User: How can a nanobody grip a mostly helical patch where exposed leucine and valine side chains lie among charged residues? The target is arsenate reductase.

Target sequence: MEIWHNPRCSKSRAAKKALDDSGAEYTERRYLDAPPTAAELTEVLGKLGAEPWDITRTAEPVAKELGLADLPRDAANRERWIGLLADNPVLIQRPILVDGQTAVVGRDEEALRRIV

Starting nanobody: EVQVVESGGGLVQPGGSLRLSCAASGFTDSSVYIPIAWYRQAPGNQHERVAIIMENGFEIYPDSVKGRFTISRDNAKNTGYLQMNSLKSEDTAVYYCARILIRYATGEIPKYWGQGTQVTVSS

Modelled complex:
Amino acid sequence: MEIWHNPRCSKSRAAKKALDDSGAEYTERRYLDAPPTAAELTEVLGKLGAEPWDITRTAEPVAKELGLADLPRDAANRERWIGLLADNPVLIQRPILVDGQTAVVGRDEEALRRIV
Amino acid sequence: EVQVVESGGGLVQPGGSLRLSCAASGFTDSSVYIPIAWYRQAPGNQHERVAIIMENGFEIYPDSVKGRFTISRDNAKNTGYLQMNSLKSEDTAVYYCARILIRYATGEIPKYWGQGTQVTVSS
Repeated sequence: MEIWHNPRCSKSRAAKKALDDSGAEYTERRYLDAPPTAAELTEVLGKLGAEPWDITRTAEPVAKELGLADLPRDAANRERWIGLLADNPVLIQRPILVDGQTAVVGRDEEALRRIV
Repeated sequence: EVQVVESGGGLVQPGGSLRLSCAASGFTDSSVYIPIAWYRQAPGNQHERVAIIMENGFEIYPDSVKGRFTISRDNAKNTGYLQMNSLKSEDTAVYYCARILIRYATGEIPKYWGQGTQVTVSS
């Protein structure tokens, strides 16, 4: 299992604590220091069953500077959204927990119970 | 020191075209992601972003100018461009070119722009 962790995020800390309390073996990925590639994001989005805009933190200052509100959320722009997340990892919603062919955005108890 | 100079503005009739240029110098930090953006401001209004181009070539436009404006960049000349077609009176404004440094490690997003170039669309 892998957790994409941001230690400054309370939800990411809570998910890591749940993993620690469960005794799960996992790898911690500091995705802000080691950003995912567009290919890795594409794979994880498939496991999440999600589109890139579903995991984009649109309240970030960089989202405003880039004008993400004006980028259409459709198949024609999917690769552009994925590229923006790879180039700007602060935009990626966290934490992401990946276990084999399954992934979740671990921001609530229901999501964590599905994978922890 | 970073300097940005906009040029190419002027007076044009509705339906006309203009091409704005944005020359920049003084960037010494090649490791940061640097989009180029065009903003405009009419008197009494806030800045409106009308185009942005990412380092990887992605372009984003608001609906108000989509299909009429085209942003581009020439990295060899450190210059950005805004091609404005089918101009309307509503496009009358001072146009500013911004260079945006995105520093992922610090979260800093400094912007650098010049004095602007006036575009007037008048019948």

Model: It has to cover the greasy side chains while giving their charged neighbours polar partners or access to water. All structures and binding outcomes here are computed, not measured. Numbering runs sequentially along each chain, without an antibody scheme.

Initially, binder Ile52, Met54 and Ile102 gather around target Leu66, while binder Arg49 and Lys111 form salt bridges with target Asp70 and Glu65, respectively. Each design is compared with the best so far, the working design.

User: What does p.Phe58Gln do in CDR2?

Model: It scores far below the start. Binder Phe58 rests against target Arg80, whereas the glutamine design cannot be placed reliably. A polar amide may be a poor substitute for a hydrophobic surface here.

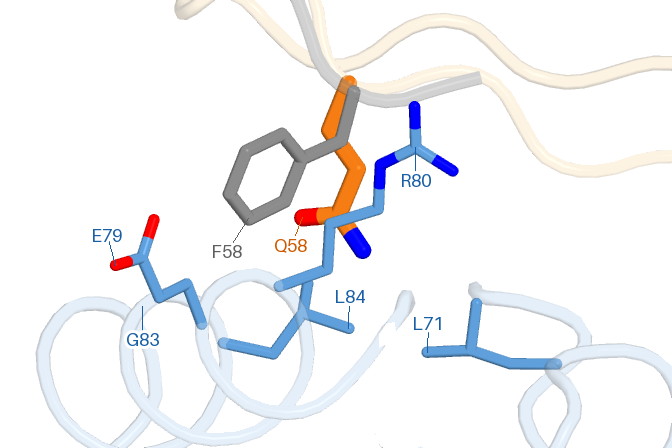
Edit p.Phe58Gln overlaid on the earlier pose, with the old side chain gray, the new orange, and target residues, including Arg80 and Leu84, blue. Only one of the repeated predictions is pictured each time, with dashes for its possible hydrogen bonds; the text follows the consensus of the predictions, so the two can differ.

User: And p.Phe58Leu with p.Lys111Ile in CDR3?

Model: This ranks far lower, and its binding position is uncertain. The ring beside target Arg80 is gone, and isoleucine cannot reproduce lysine's salt bridge to target Glu65. This pair alone cannot separate the effects.

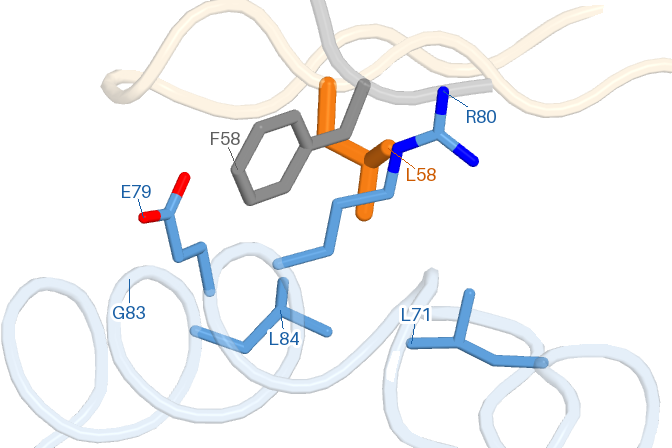
Edit p.Phe58Leu near target Leu71, Arg80 and Leu84.

User: How does p.Ile109Leu fare in CDR3?

Model: It ranks higher and becomes the working design. Both isomers lie against target Pro61, Val62 and Glu65, so the contacts do not explain the gain.

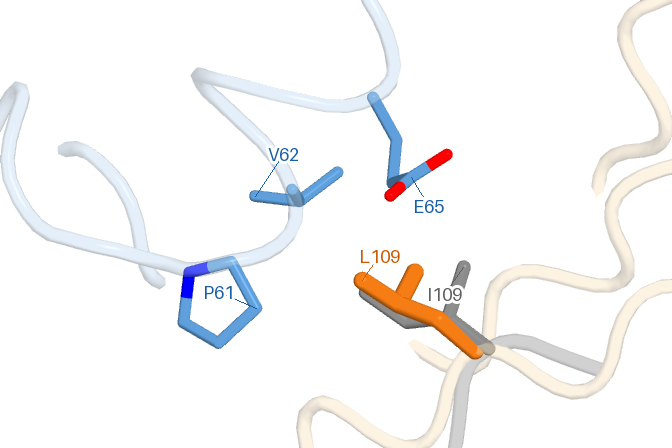
Edit p.Ile109Leu with target Pro61, Val62 and Glu65.

User: What about p.Tyr33Thr in CDR1 with p.Ile60Phe in CDR2?

Model: The pair scores far below the working design, with no dependable placement. Binder Tyr33 only grazes the target, while Ile60 fits against target Asp70 and Leu71. A phenyl ring might crowd that spot, but either edit could be responsible.

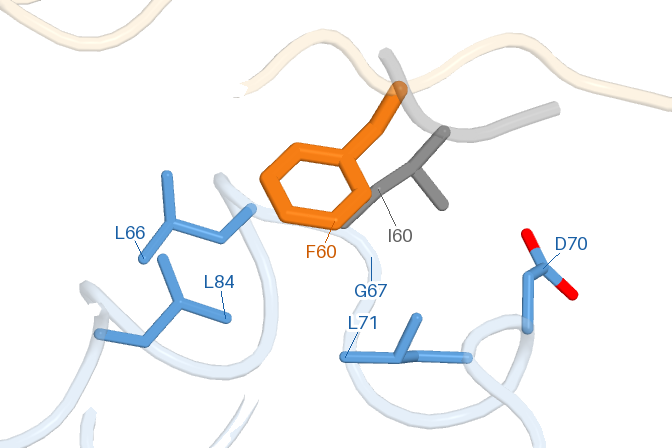
Edit p.Ile60Phe near target Gly67, Asp70 and Leu71.

User: What follows from p.Ala105Gly in CDR3?

Model: The design is predicted to bind more weakly. Either residue only brushes target Leu32, and binder Tyr33 actually gains contact with target Asp87. Contacts leave the loss unexplained, though glycine may make the loop costlier to order.

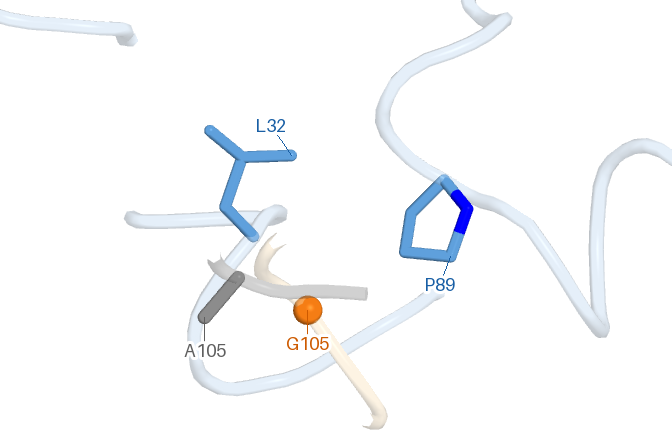
Edit p.Ala105Gly with target Leu32 and Pro89.

User: And p.Ile60Pro?

Model: It ranks far lower, and no convincing complex emerges. Proline restricts the backbone and removes its amide hydrogen, which may distort the segment that holds binder Ile60 against target Asp70 and Leu71.

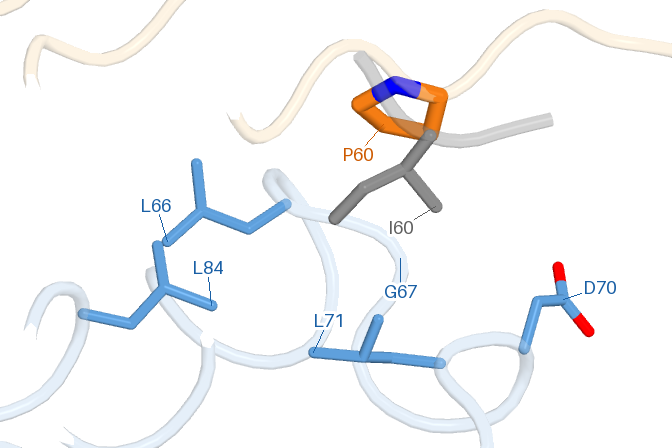
Edit p.Ile60Pro near target Gly67, Asp70 and Leu71.

User: What happens with p.Tyr104Arg in CDR3?

Model: This design is predicted to bind more tightly, and the edit is kept. Tyrosine leans on target Asp87 and Pro89. Arginine retains the Pro89 contact, forms a salt bridge with Asp87 and hydrogen-bonds to its backbone, so charge pairing plausibly drives the gain. Binder Tyr33 also settles against that aspartate.

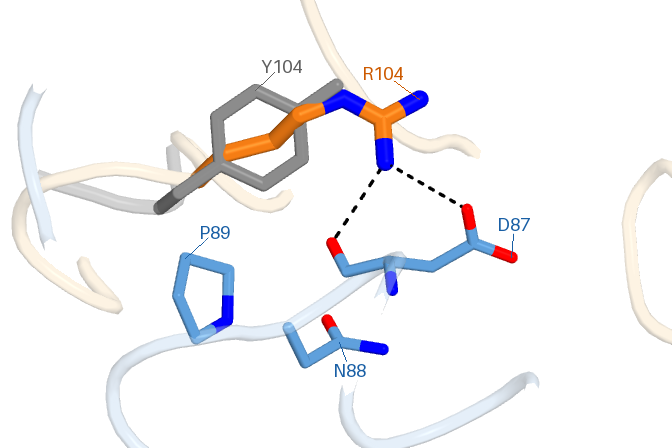
Edit p.Tyr104Arg with target Asp87, Asn88 and Pro89.

User: Suppose p.Phe58Trp, p.Glu59Asp and p.Ile102Ala come together?

Model: They score far below the working design, leaving the pose unresolved. Tryptophan adds bulk beside target Arg80, aspartate shortens a side chain that hardly reaches it, and alanine removes CDR3 carbons that cover target Val62. No single edit can be blamed.

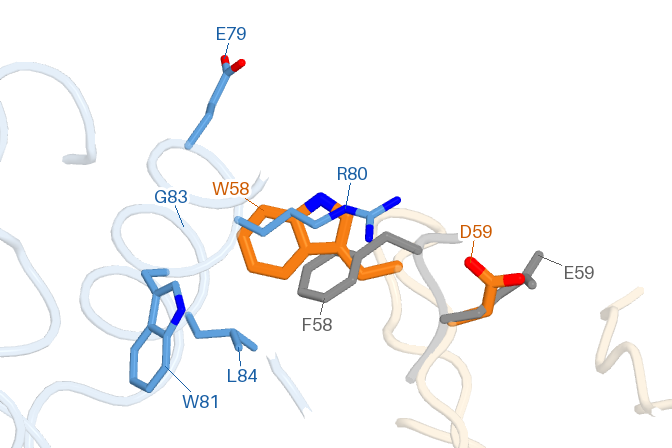
Edits p.Phe58Trp and p.Glu59Asp overlaid on the earlier pose, near target Arg80, Trp81 and Leu84.

User: How about p.Ile52Leu in CDR2?

Model: It ranks far lower. Binder Ile52 sits against target Leu66, but the leucine design has no trustworthy placement. Since the isomers share size and hydrophobicity, branching next to the backbone may be what matters.

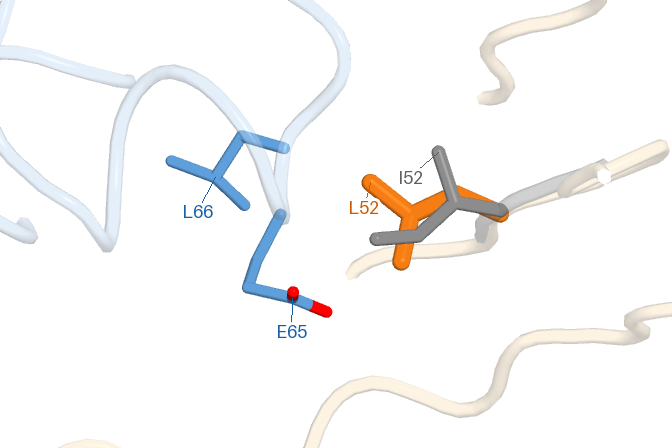
Edit p.Ile52Leu with target Glu65 and Leu66.

User: What of p.Glu59Pro in CDR2 with p.Ile100Leu in CDR3?

Model: The pair scores above the working design and replaces it. Binder Leu100 presses on target Glu65, which isoleucine only skims. Binder Pro59 gives up a marginal contact with target Arg80, while neighbouring Phe58 gains one with target Leu71. Closer packing may help, though neither edit is isolated.

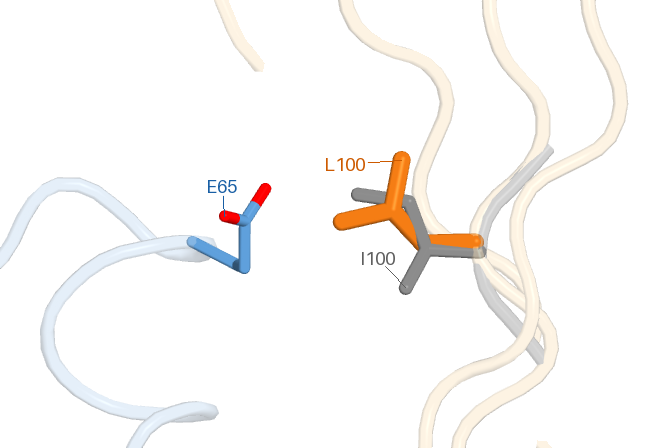
Edit p.Ile100Leu beside target Glu65.

User: And p.Tyr33His, p.Leu109Ile and p.Pro110Asn together?

Model: This design ranks higher, so all three carry forward. Binder His33 keeps tyrosine's contacts with target Asp87 and Asn88, including the hydrogen bond to Asn88. It also bonds to the Asp87 backbone as binder Arg104 stops doing so.

Binder residue 109, isoleucine again, loses target Pro61, and Asn110, like the proline, has no steady partner. Binder Pro35 and Leu100 lose their packing on target Leu66 and Glu65, respectively. The compact polar histidine may suit this edge, but credit belongs to the combination.

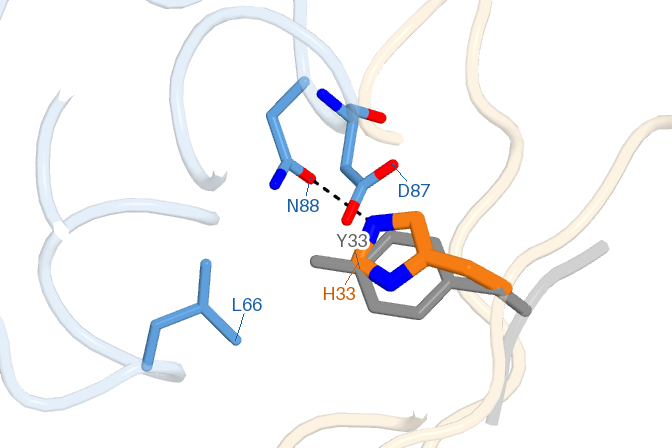
Edit p.Tyr33His with target Leu66, Asp87 and Asn88.

User: What does p.Met54Leu in CDR2 do alongside p.Ala105Gly?

Model: Predicted binding is weaker. Methionine spans target Leu66 and Leu84, whereas leucine reaches only Leu84. Binder residue 105 still just grazes target Leu32. Binder Pro35 regains target Leu66, but His33 loses its packing and backbone hydrogen bond with target Asp87. Both edits may contribute.

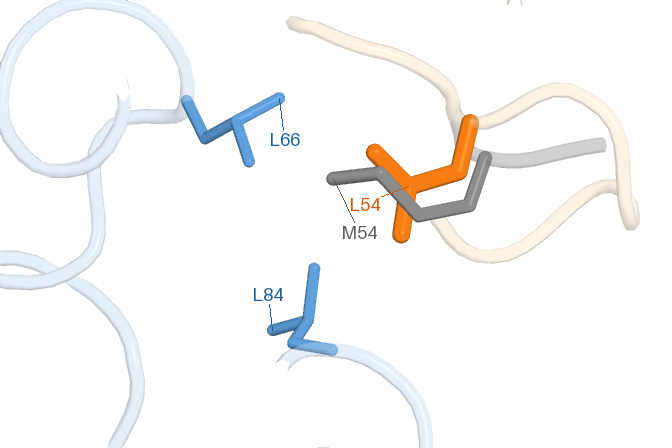
Edit p.Met54Leu with target Leu66 and Leu84.

User: How does p.Ile52Phe compare?

Model: It scores far below the working design. The ring still meets target Leu66, but binder Met54 loses that contact, and framework Arg49 loses both its salt bridge to target Asp70 and its hydrogen bond to the target Lys64 backbone. Although binder Leu100 regains target Glu65, the added bulk seems to push other partners apart.

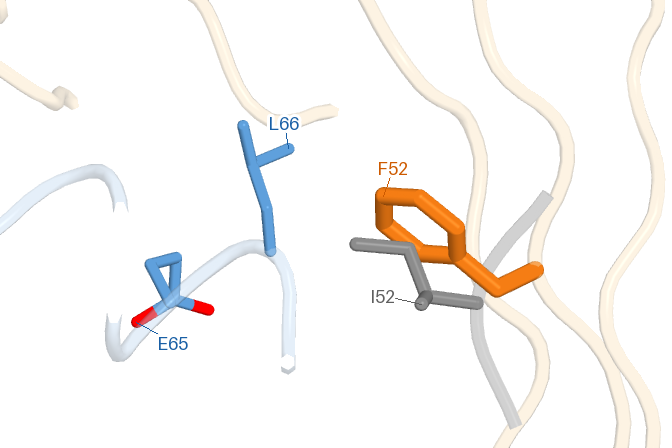
Edit p.Ile52Phe with target Glu65 and Leu66.

User: What about p.Ile102Tyr with p.Arg104Ile?

Model: The design ranks far lower. Binder Tyr102 keeps target Val62 but trades Leu66 for Asn88 and Val90. Binder Ile104 touches target Pro89 and cannot form the Asp87 salt bridge, while binder His33 loses its hydrogen bond to target Asn88. Added packing by binder Pro35 and Leu100 apparently fails to compensate, and each edit's share is unknown.

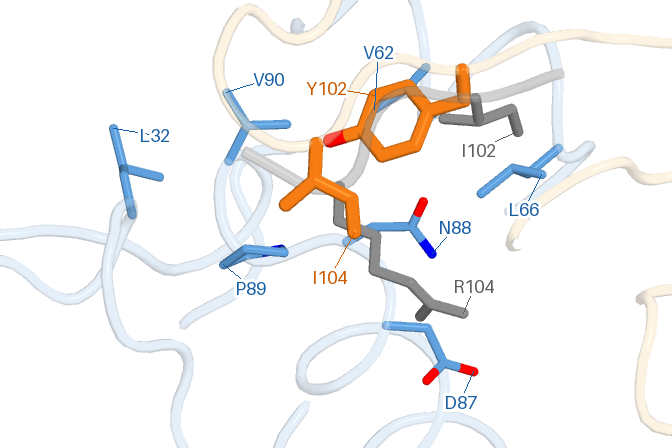
Edits p.Ile102Tyr and p.Arg104Ile near target Val62, Leu66, Asp87 and Pro89.

User: And three CDR2 edits, p.Ile52Val, p.Phe58Leu and p.Tyr61Arg?

Model: Together they rank lower. Binder Val52 still meets target Leu66, Leu58 touches target Arg80 and Leu84, and binder residue 61 remains at the fringe of target Asp70. Binder Pro35 and Lys111 gain packing, but His33 loses it on target Asp87, as does Ile60 on target Leu71. These mixed changes single out no cause.

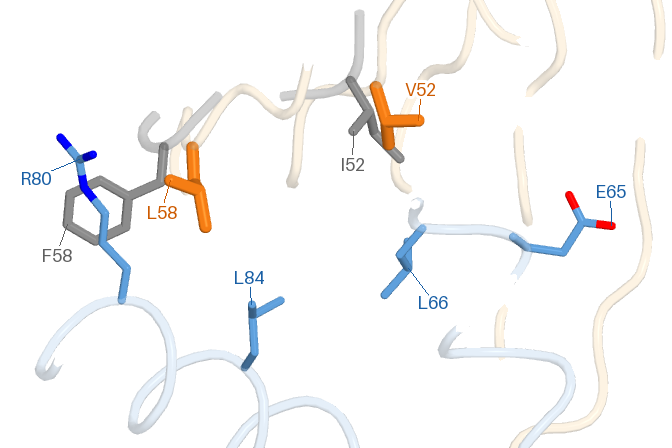
Edits p.Phe58Leu and p.Ile52Val with target Glu65, Leu66, Arg80 and Leu84.

User: What does p.Phe58Leu do alone?

Model: It scores about level with the working design, which keeps Phe58. Leucine preserves the contact with target Arg80 and adds Leu84. Binder Pro35 gains target Leu66, while His33 stops packing against target Asp87. An aromatic ring thus seems dispensable here. That casts suspicion on p.Lys111Ile in the earlier pair, although the surrounding sequence differs.

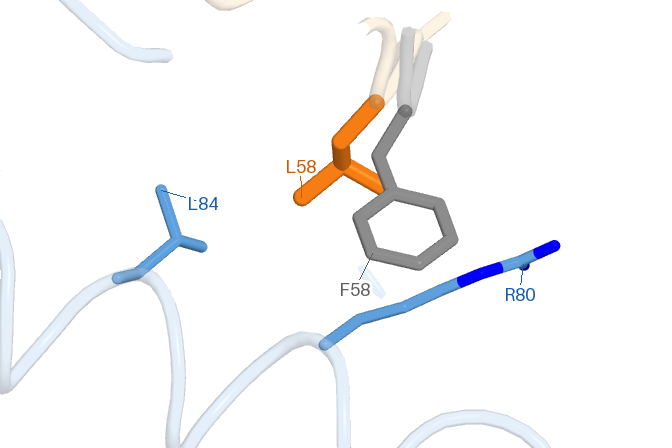
Edit p.Phe58Leu with target Arg80 and Leu84.

User: And p.Phe58Leu with p.Tyr61Ser?

Model: The ranking is essentially unchanged, and neither edit is kept. Binder Leu58 again meets target Arg80 and Leu84, and serine, like tyrosine, scarcely reaches target Asp70. Binder Pro35 and Lys111 gain packing, while His33 loses its bond to the target Asp87 backbone. Since binder Tyr61 appears replaceable, the triple edit's loss more likely involves Val52 or arginine specifically at 61.

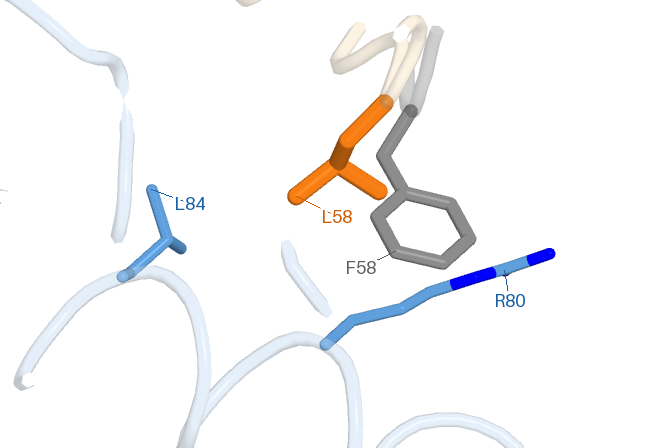
Edit p.Phe58Leu beside target Arg80 and Leu84.

User: How does p.Met54Leu fare by itself?

Model: It is predicted to bind more weakly. Leucine keeps target Leu84 but loses Leu66, even as binder Pro35 picks that residue up. Methionine's longer, unbranched chain probably bridges the two target leucines better.

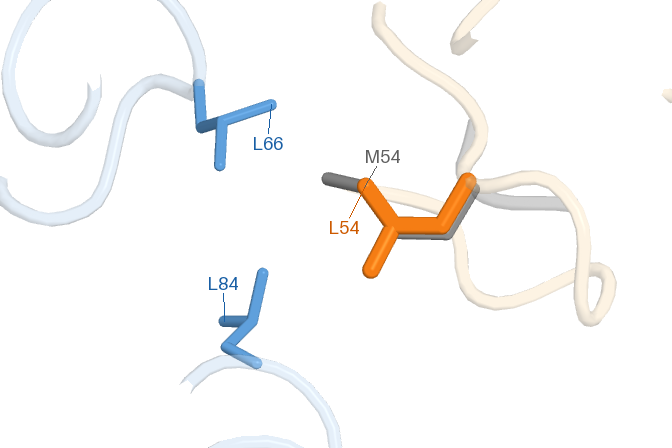
Edit p.Met54Leu beside target Leu66 and Leu84.

User: Which design ranks highest overall, and what does this target want?

Model: The best carries p.Tyr33His, p.Glu59Pro, p.Ile100Leu, p.Tyr104Arg and p.Pro110Asn, with position 109 back at isoleucine. It ranks far higher than the start, and its interface is confidently predicted.

Its sequence: EVQVVESGGGLVQPGGSLRLSCAASGFTDSSVHIPIAWYRQAPGNQHERVAIIMENGFPIYPDSVKGRFTISRDNAKNTGYLQMNSLKSEDTAVYYCARLLIRRATGEINKYWGQGTQVTVSS

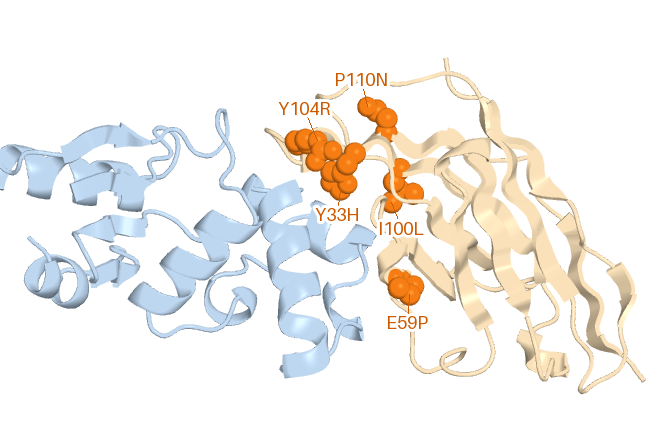
The whole final complex, with the target pale blue, the binder pale orange and side chains that differ from the start as orange spheres.

The predictions favor a closely fitted hydrophobic centre. Binder Ile52, Met54 and Ile102 surround target Leu66, with isoleucine's shape preferred at 52 and methionine's reach at 54. Binder Ile60 covers target Gly67, Asp70 and Leu71. Binder position 58 accepts phenylalanine or leucine against target Arg80, and 109 presents a branched hydrophobic side chain to target Val62 and Glu65, with leucine ahead in the only isolated comparison.

Around that centre, they favor positive charges facing the target's acids: binder Arg49 with Asp70, Arg104 with Asp87, and Lys111 with Glu65. Binder His33 adds hydrogen bonds to target Asp87 and Asn88.

In the binder, they disfavor leucine or phenylalanine at 52, leucine at 54, glutamine at 58, proline at 60 and glycine at 105. Resizing residue 102 or swapping the charge at 104 or 111 for isoleucine also looks risky, though that evidence comes only from combined edits.